User: The target is a DUF370 domain-containing protein from Eubacteriales: MILHIGAREMVFLKDIVAIIRYEGLSQSKDGKSYLGELKAQNHLVDISGGRPSSLVVLKDGRCYLSAISAPTLLHRYEEGGLLDGDEQL

The starting binder is a nanobody, numbered sequentially along its chain: QVQLQESGGGLVQAGGSLRLSCAASGRTSSINSMAWFRQTPGKEREFVAAIIWRIGLTLYADSVKGRLTISRGNAKNTVSLQMNVLKPDDTAVYYCAATVTPLVDVADYWGQGTQVTVSS

Predicted complex (target, then binder):
């Protein structure tokens, strides 16, 4: 099961740890520090096109800044995402 | 389901400190985040702080700016709110909340609340 998170990026539902509103992160000390650490470690992939709305946090510590809102991504998550149609065997 | 029980509220003089605790029980493996909210008479319930369980990231409302600290408690499925340099404006009912979805700033479950009263 996969979730579309914008800009042709997809992640497995099972790998998602958190979906955080960007506004909450960008307005708090701990959120700004966390984003700074992610950038410094090259763990932050910005796919928002300069208009971040949410942060998607994965189990392995990689994070995506998405232009899709956190409530929209949650709705997609609760709907079970997309089937993993790209798997080859 | 998830049940939440707050403790540690009470009366304290301005400039004093309190430590609130919240214990989660039931289907606690489904919890993604735990949080504190507060409500003063005549106002809407206000976010105070949250911790994202799996990564330990903490988030705070600007109104509590460095005076309140959320952390994991010593017991399993417990969070604490350390409240320092308390002001009369901090007087409120403090609610523990939990989310079971990845979205961390909404609550799926609420405790019954604990009163904090700060006298001048």
């Amino acid at each position: 099961m996969i979730l579309h998170i914008g800009a042709r990026e997809m992640v497995f539902l099972k790998d998602i740890v958190a979906i955080i509103r960007y506004e909450g992160l960008s307005q708090s000390k701990d959120g700004k520090s966390y984003l700074g650490e992610l950038k410094a470690q090259n763990h932050l992939v910005d796919i928002s096109g300069g208009r971040p709305s949410s942060l998607v946090v994965l189990k392995d510590g990689r994070c995506y800044l998405s232009a899709i809102s956190a409530p929209t991504l949650l709705h997609r998550y609760e709907e079970g995402g997309l089937l993993d149609g790209d798997e080859q065997l | 389901q998830v049940q939440l029980q707050e403790s540690g509220g009470g009366l304290v003089q301005a400039g004093g400190s309190l430590r609130l605790s919240c214990a989660a029980s039931g289907r606690t493996s489904s919890i993604n985040s735990m949080a504190w909210f507060r409500q003063t008479p005549g106002k809407e319930r206000e976010f105070v702080a949250a911790i994202i369980w799996r990564i330990g990231l903490t988030l705070y409302a600007d109104s509590v700016k460095g005076r309140l600290t959320i952390s994991r408690g010593n017991a399993k499925n417990t969070v604490s709110l350390q409240m320092n340099v308390l002001k009369p404006d901090d007087t409120a009912v403090y609610y523990c909340a939990a989310t079971v979805t990845p979205l961390v700033d909404v609550a799926d479950y609420w405790g019954q609340g604990t009163q904090v009263t700060v006298s001048s």

What is the site like?

Reply: It combines target strand residues V17 to R21 and V57, loop residues I16 and S28, and helical residues including G24, D30, Y34, A70, P71, L74, Y77 and E78. All structures and effects here are computed, not measured, with each outcome drawn from comparing predicted interfaces. The baseline, meaning the best design so far, is initially the starting nanobody, which has no reliable pose.

User: What does L57P/P102R/L103G do, changing CDR2 and CDR3 together?

Reply: Predicted affinity falls, so the baseline stays. Neither design docks convincingly, leaving no contacts to explain the difference.

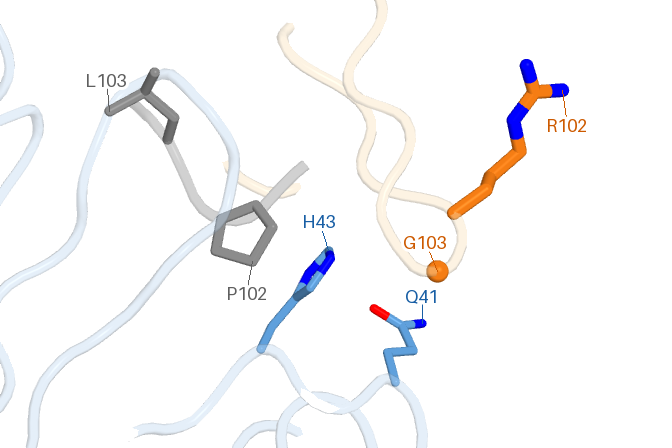
P102R and L103G near target Q41 and H43, with the old binder laid onto the new pose; old side chains are gray, new ones orange and target residues blue. Here and below, any dashes link polar atoms that lie close in one sampled model; the description keeps to bonds found in a majority of the models.

User: And L59R/D105W, which adds a positive charge to CDR2 and removes a negative one from CDR3?

Reply: Here predicted affinity falls. The placement remains uncertain, so the cause is unclear.

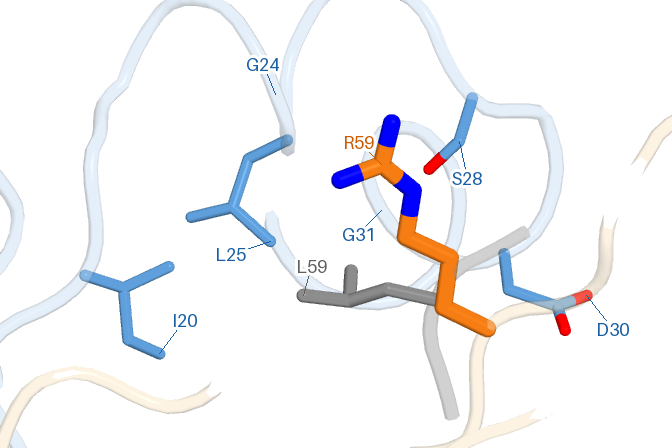
L59R with target I20, L25 and D30.

User: What about I55W/L103V, enlarging one hydrophobic side chain and shrinking another?

Reply: Predicted affinity falls again, still without a trustworthy pose to interpret.

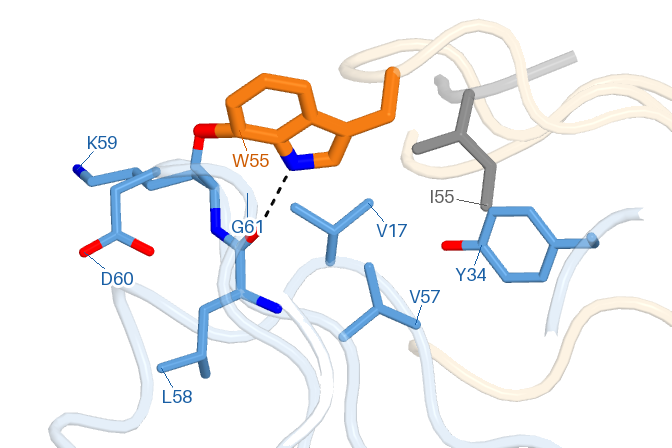
I55W with target V17, Y34 and K59.

User: How does L57R/V106R fare, putting an arginine in both CDR2 and CDR3?

Reply: Predicted affinity rises, and this becomes the baseline. A defined pose appears: binder R57 lies against target Y34 and forms a salt bridge with E37, while binder R106 rests on target L74 and pairs with E78. Arginine offers a long nonpolar stem and a charged tip, which probably suits these mixed patches, though the edits' shares cannot be separated.

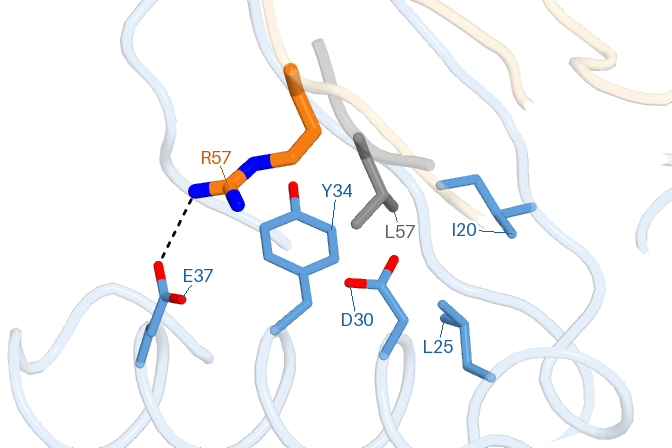
L57R with target Y34 and E37.

User: Binder I55 now sits against target V17 and K59, and binder D105 forms a salt bridge with target R21. What does I55Q/D105E do?

Reply: Predicted affinity falls sharply, and the pose becomes uncertain. Glutamate keeps the negative charge, so the likelier cause is polar glutamine on a nonpolar contact.

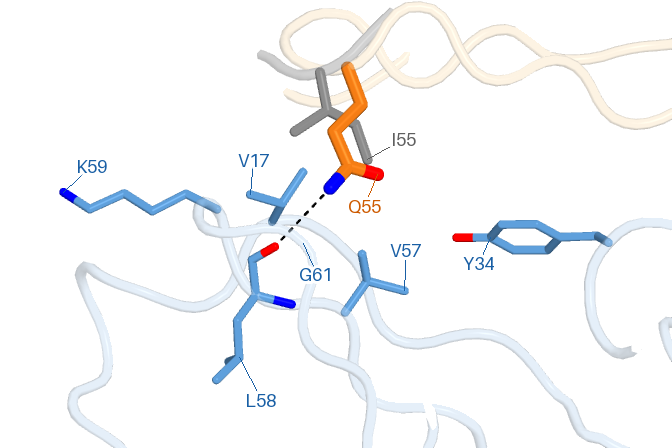
I55Q with target V17 and K59.

User: What if the same two positions become aromatic, in I55Y/D105W?

Reply: There is a large fall in predicted affinity, with no dependable pose. Tryptophan cannot form the salt bridge to target R21, and tyrosine may fit poorly beside target V17.

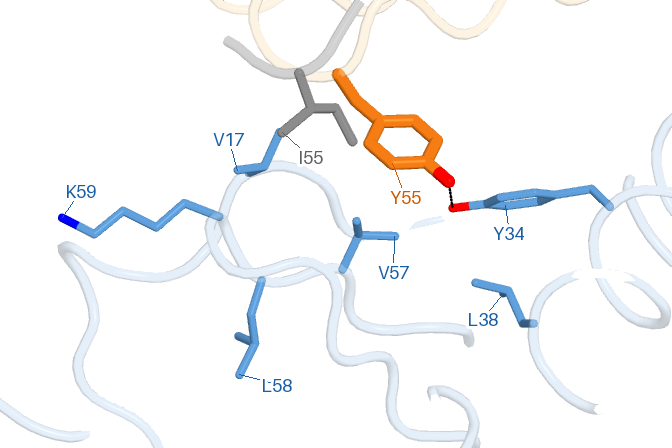
I55Y with target V17, Y34 and K59.

User: Binder N32 grazes target V17, binder I52 packs against target A18, and binder L59 brushes target I20, L25, D30 and Y34. What about N32L/I52F/L59I?

Reply: Predicted affinity falls steeply, and the binder loses its clear placement. Phenylalanine may crowd the target strand at A18, but any of the edits could contribute.

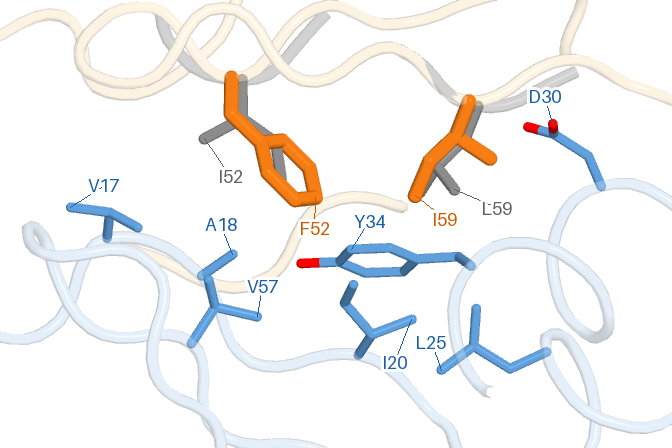
I52F and L59I with target A18, I20 and Y34.

User: Binder R54 touches target V17, close to the similarly charged target K59. How does I52N/R54Q do, which also changes the contact with target A18?

Reply: Predicted affinity falls a long way, leaving no credible pose. Removing a repulsion should be tolerable, so I suspect the loss of isoleucine's hydrophobic packing.

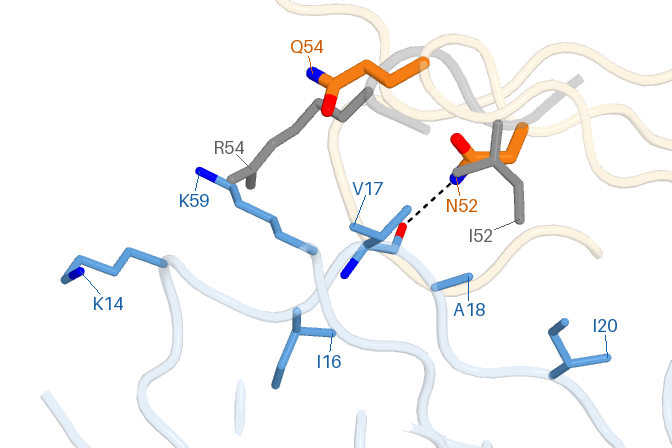
R54Q and I52N with target V17, A18 and K59.

User: W53L/R54E changes that arginine along with binder W53, which makes no consistent contact. What happens?

Reply: Predicted affinity rises, and both edits join the baseline. Binder L53 still has no steady partner, while E54 keeps the contact with target V17. Relief of the repulsion from target K59 is a plausible reason, although no salt bridge forms. That would also point to I52N in the previous variant.

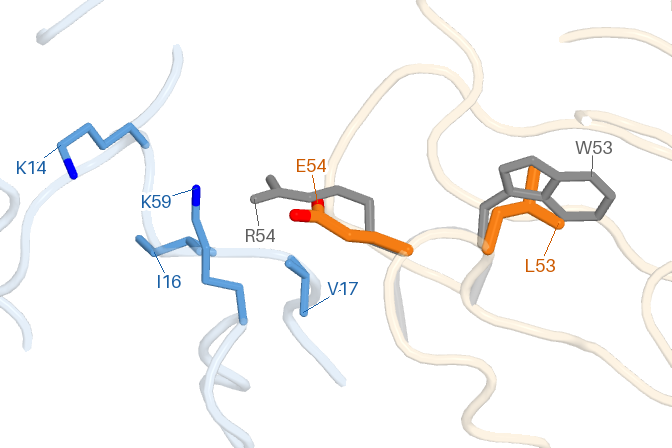
R54E and W53L with target V17 and K59.

User: Binder P102 nestles among target I16, A18, I19 and Y77, with a backbone hydrogen bond to I19. Binder R27 and Y109 make no lasting contact. What about R27K/P102R/Y109H?

Reply: Predicted affinity falls. Binder K27 and H109 engage nothing consistently. R102 keeps the backbone bond and adds hydrogen bonds to target Y77 and the I16 backbone, but binder R106 loses its salt bridge to target E78. The new bonds may not repay that loss and the loss of proline's rigidity.

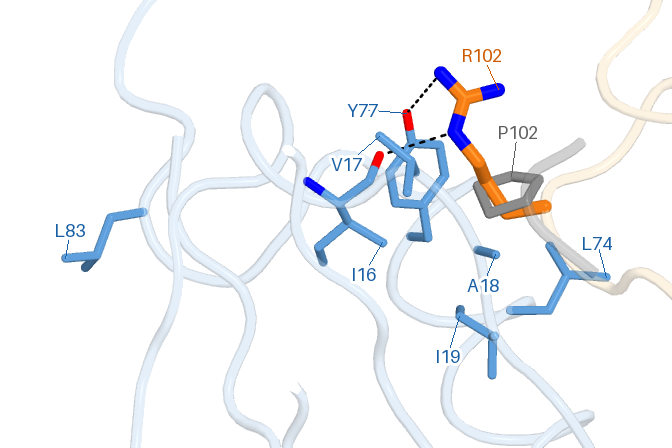
P102R with target I16, I19 and Y77.

User: And R57I/P102L, replacing that proline and the arginine that meets target Y34 and E37?

Reply: The fall in predicted affinity is large, and no reliable pose remains. Isoleucine gives up the salt bridge, while leucine may loosen CDR3 where it meets the target strand. Both substitutions keep nonpolar surface, so shape could matter too.

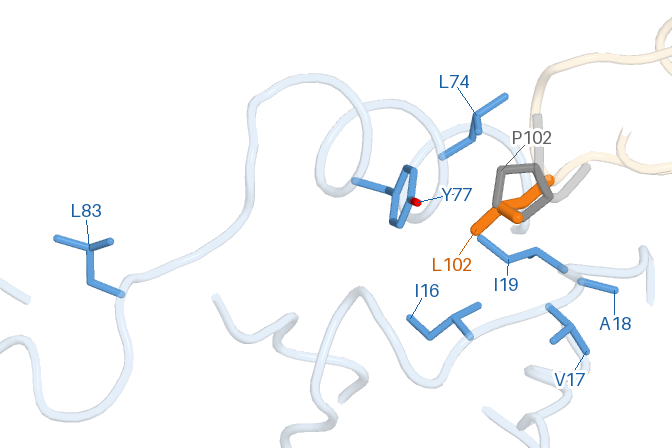
P102L with target A18, I19 and Y77.

User: Binder L103 leans on target L74. Binder V104 touches target A18 and I20 and makes a backbone hydrogen bond with I19. What does L103I/V104Y do?

Reply: Predicted affinity falls. Binder I103 still meets target L74, and binder E54 gains contact with target K59, but Y104 retains only target I20. The ring is probably too bulky to let the two backbones sit together.

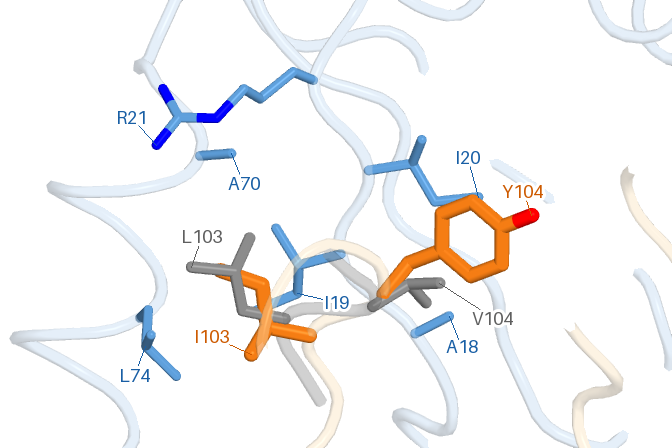
L103I and V104Y with target I19, I20 and L74.

User: Binder T101 also rests on target L74, while Y109 has no regular partner. How about T101S/Y109M?

Reply: This variant's predicted affinity falls. Binder S101 only skims target L74, and M109 finds no partner. Other contacts shift, with binder P102 trading target I16 for L74. Threonine's methyl group probably supplies useful packing.

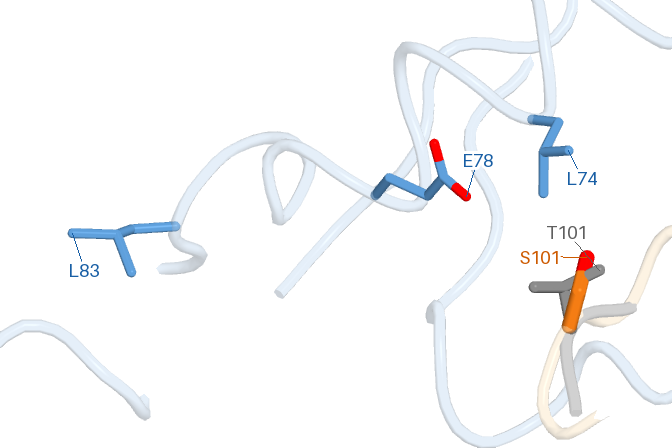
T101S with target L74 and E78.

User: L59V/L103Y/D105E changes a light contact around target I20, the packing on L74 and the salt bridge to R21. What is the result?

Reply: Predicted affinity rises, giving a new baseline. Binder V59 settles on target I20, Y103 spreads across target A70, P71 and L74, and E105 both packs against and pairs with target R21. Better coverage of nonpolar surface may outweigh the hydrogen bonds lost at binder Y60 and D62. D105E's presence here also strengthens the suspicion of I55Q earlier.

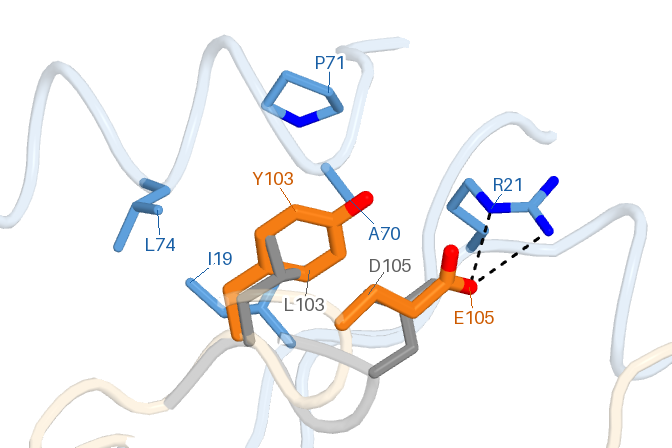
L103Y and D105E with target R21, A70, P71 and L74.

User: What about R57K/V59I/Y103A, at the contacts with target Y34 and E37, I20, and the helix around P71?

Reply: Predicted affinity falls. Binder K57 keeps target Y34 but not E37, I59 only grazes target I20 and D30, and A103 reaches just target L74. All these contacts thin out, which a new salt bridge from binder K65 to target D30 apparently cannot offset.

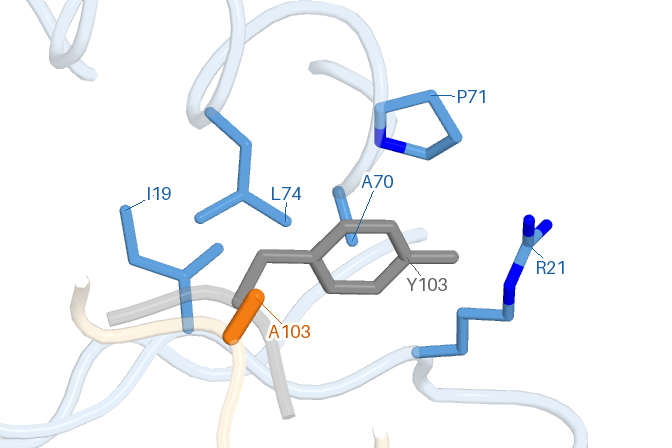
Y103A with target A70, P71 and L74.

User: Binder T58 lightly touches target D30, next to R57 on target Y34 and E37. How does R57Y/T58Y do?

Reply: Predicted affinity falls heavily, and the pose is no longer dependable. Adjacent aromatic rings may crowd this helical patch, and neither supplies a positive charge for its acidic residues.

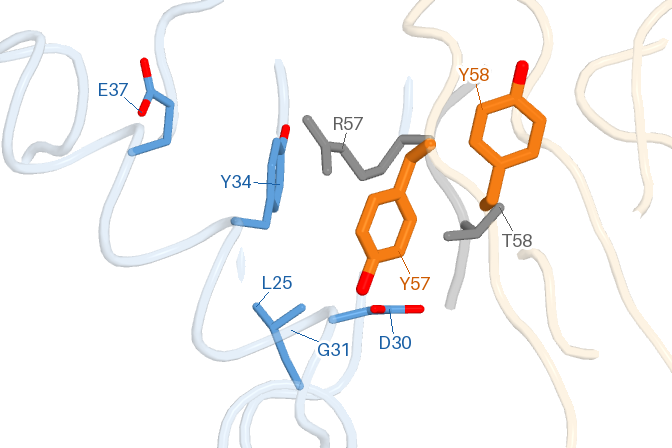
R57Y and T58Y with target D30, Y34 and E37.

User: Binder I31 has no stable contact, and V104 now only brushes target A18, I19 and I20. What does I31L/V104P do?

Reply: Predicted affinity rises, so both edits are kept. Binder L31 has no steady partner, P104 just grazes target I19, and binder R106 loses its packing on target L74. The contacts do not explain the gain, though proline may stiffen CDR3 in a suitable shape.

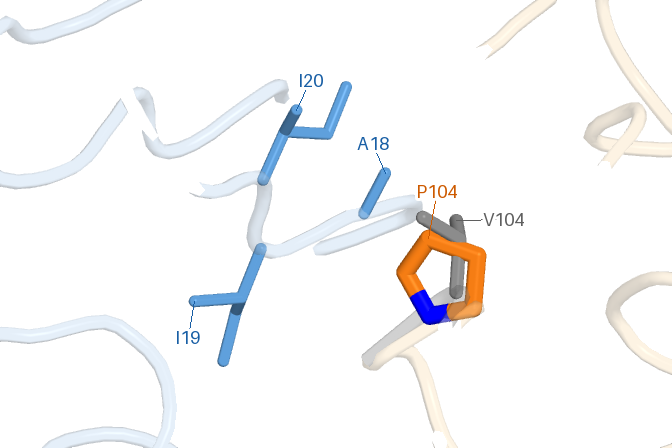
V104P with target A18, I19 and I20.

User: In this baseline, binder Y103 lies on target A70 and L74, and binder R106 pairs with target E78. What about Y103R/R106V?

Reply: Predicted affinity falls markedly, with no convincing pose. Putting a charge on the nonpolar patch and removing the partner of target E78 could both be costly.

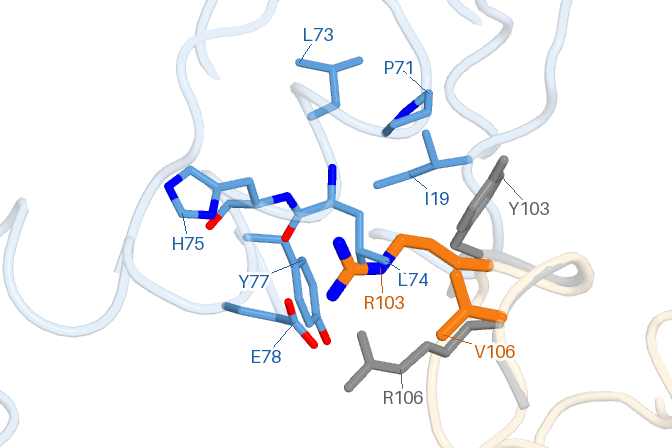
Y103R and R106V near target L74 and E78, with the variant laid onto the earlier design's pose.

User: Binder R57 still meets target Y34 and E37, and T58 now hydrogen-bonds to target D30. How does R57V/T58K fare?

Reply: Predicted affinity rises, and this becomes the baseline. Binder V57 keeps the packing on target Y34, while K58 forms a salt bridge with target D30. Binder V59 and Y60 also reach target G24, Y60 through a backbone hydrogen bond. The bridge to target E37 thus seems dispensable, perhaps because the new one replaces it and seats CDR2 more closely.

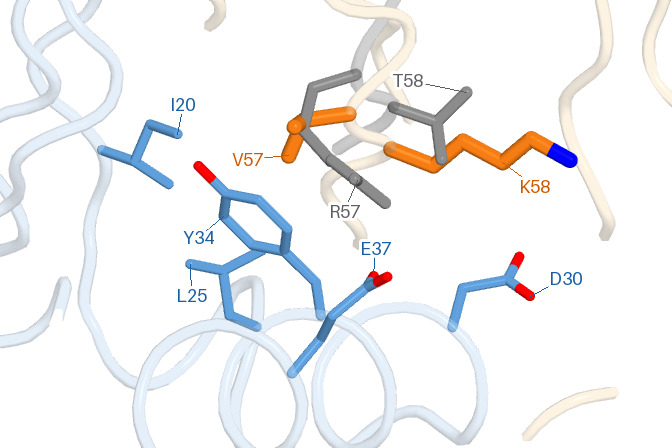
R57V and T58K with target D30, Y34 and E37.

User: Which design is best overall?

Reply: That last variant, which carries I31L/W53L/R54E/L57V/T58K/L59V/L103Y/V104P/D105E/V106R relative to the start. Its predicted affinity is far higher, and its modelled interface is confident.

Its sequence is: QVQLQESGGGLVQAGGSLRLSCAASGRTSSLNSMAWFRQTPGKEREFVAAIILEIGVKVYADSVKGRLTISRGNAKNTVSLQMNVLKPDDTAVYYCAATVTPYPERADYWGQGTQVTVSS

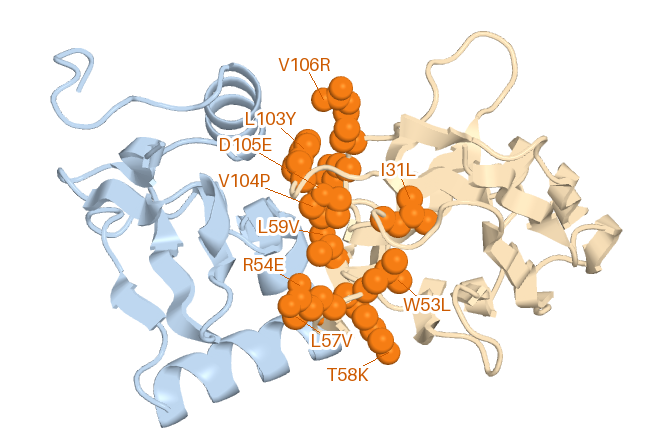
The final complex, with the target pale blue, the binder pale orange and side chains that differ from the start as orange spheres.

User: What does this target want from a binder?

Reply: The predictions favor nonpolar packing along the target strand, flanked by complementary charges. Because edits come in groups, individual preferences are inferences.

In CDR3, they favor proline at 102, against target A18 and Y77 with a backbone bond to I19, and tyrosine at 103 over target A70, P71 and L74. Threonine suits 101, and compact proline suits 104. An acidic residue at 105 pairs with target R21, as does framework D62, and arginine at 106 pairs with target E78.

In CDR2, they favor medium or small aliphatic side chains: I52 on target A18 and I20, I55 on target V17, V57 on target Y34, and V59 on target I20 and G24. A positive charge should reach the acidic patch, as binder K58 does at target D30. Binder N32 and Y60 add hydrogen bonds to the target backbone.

The predictions argue against polar or aromatic replacements at binder 52 and 55, bulk at 104, replacing P102, positive charge at 54 beside target K59, and leaving target R21 or E78 without a charged partner.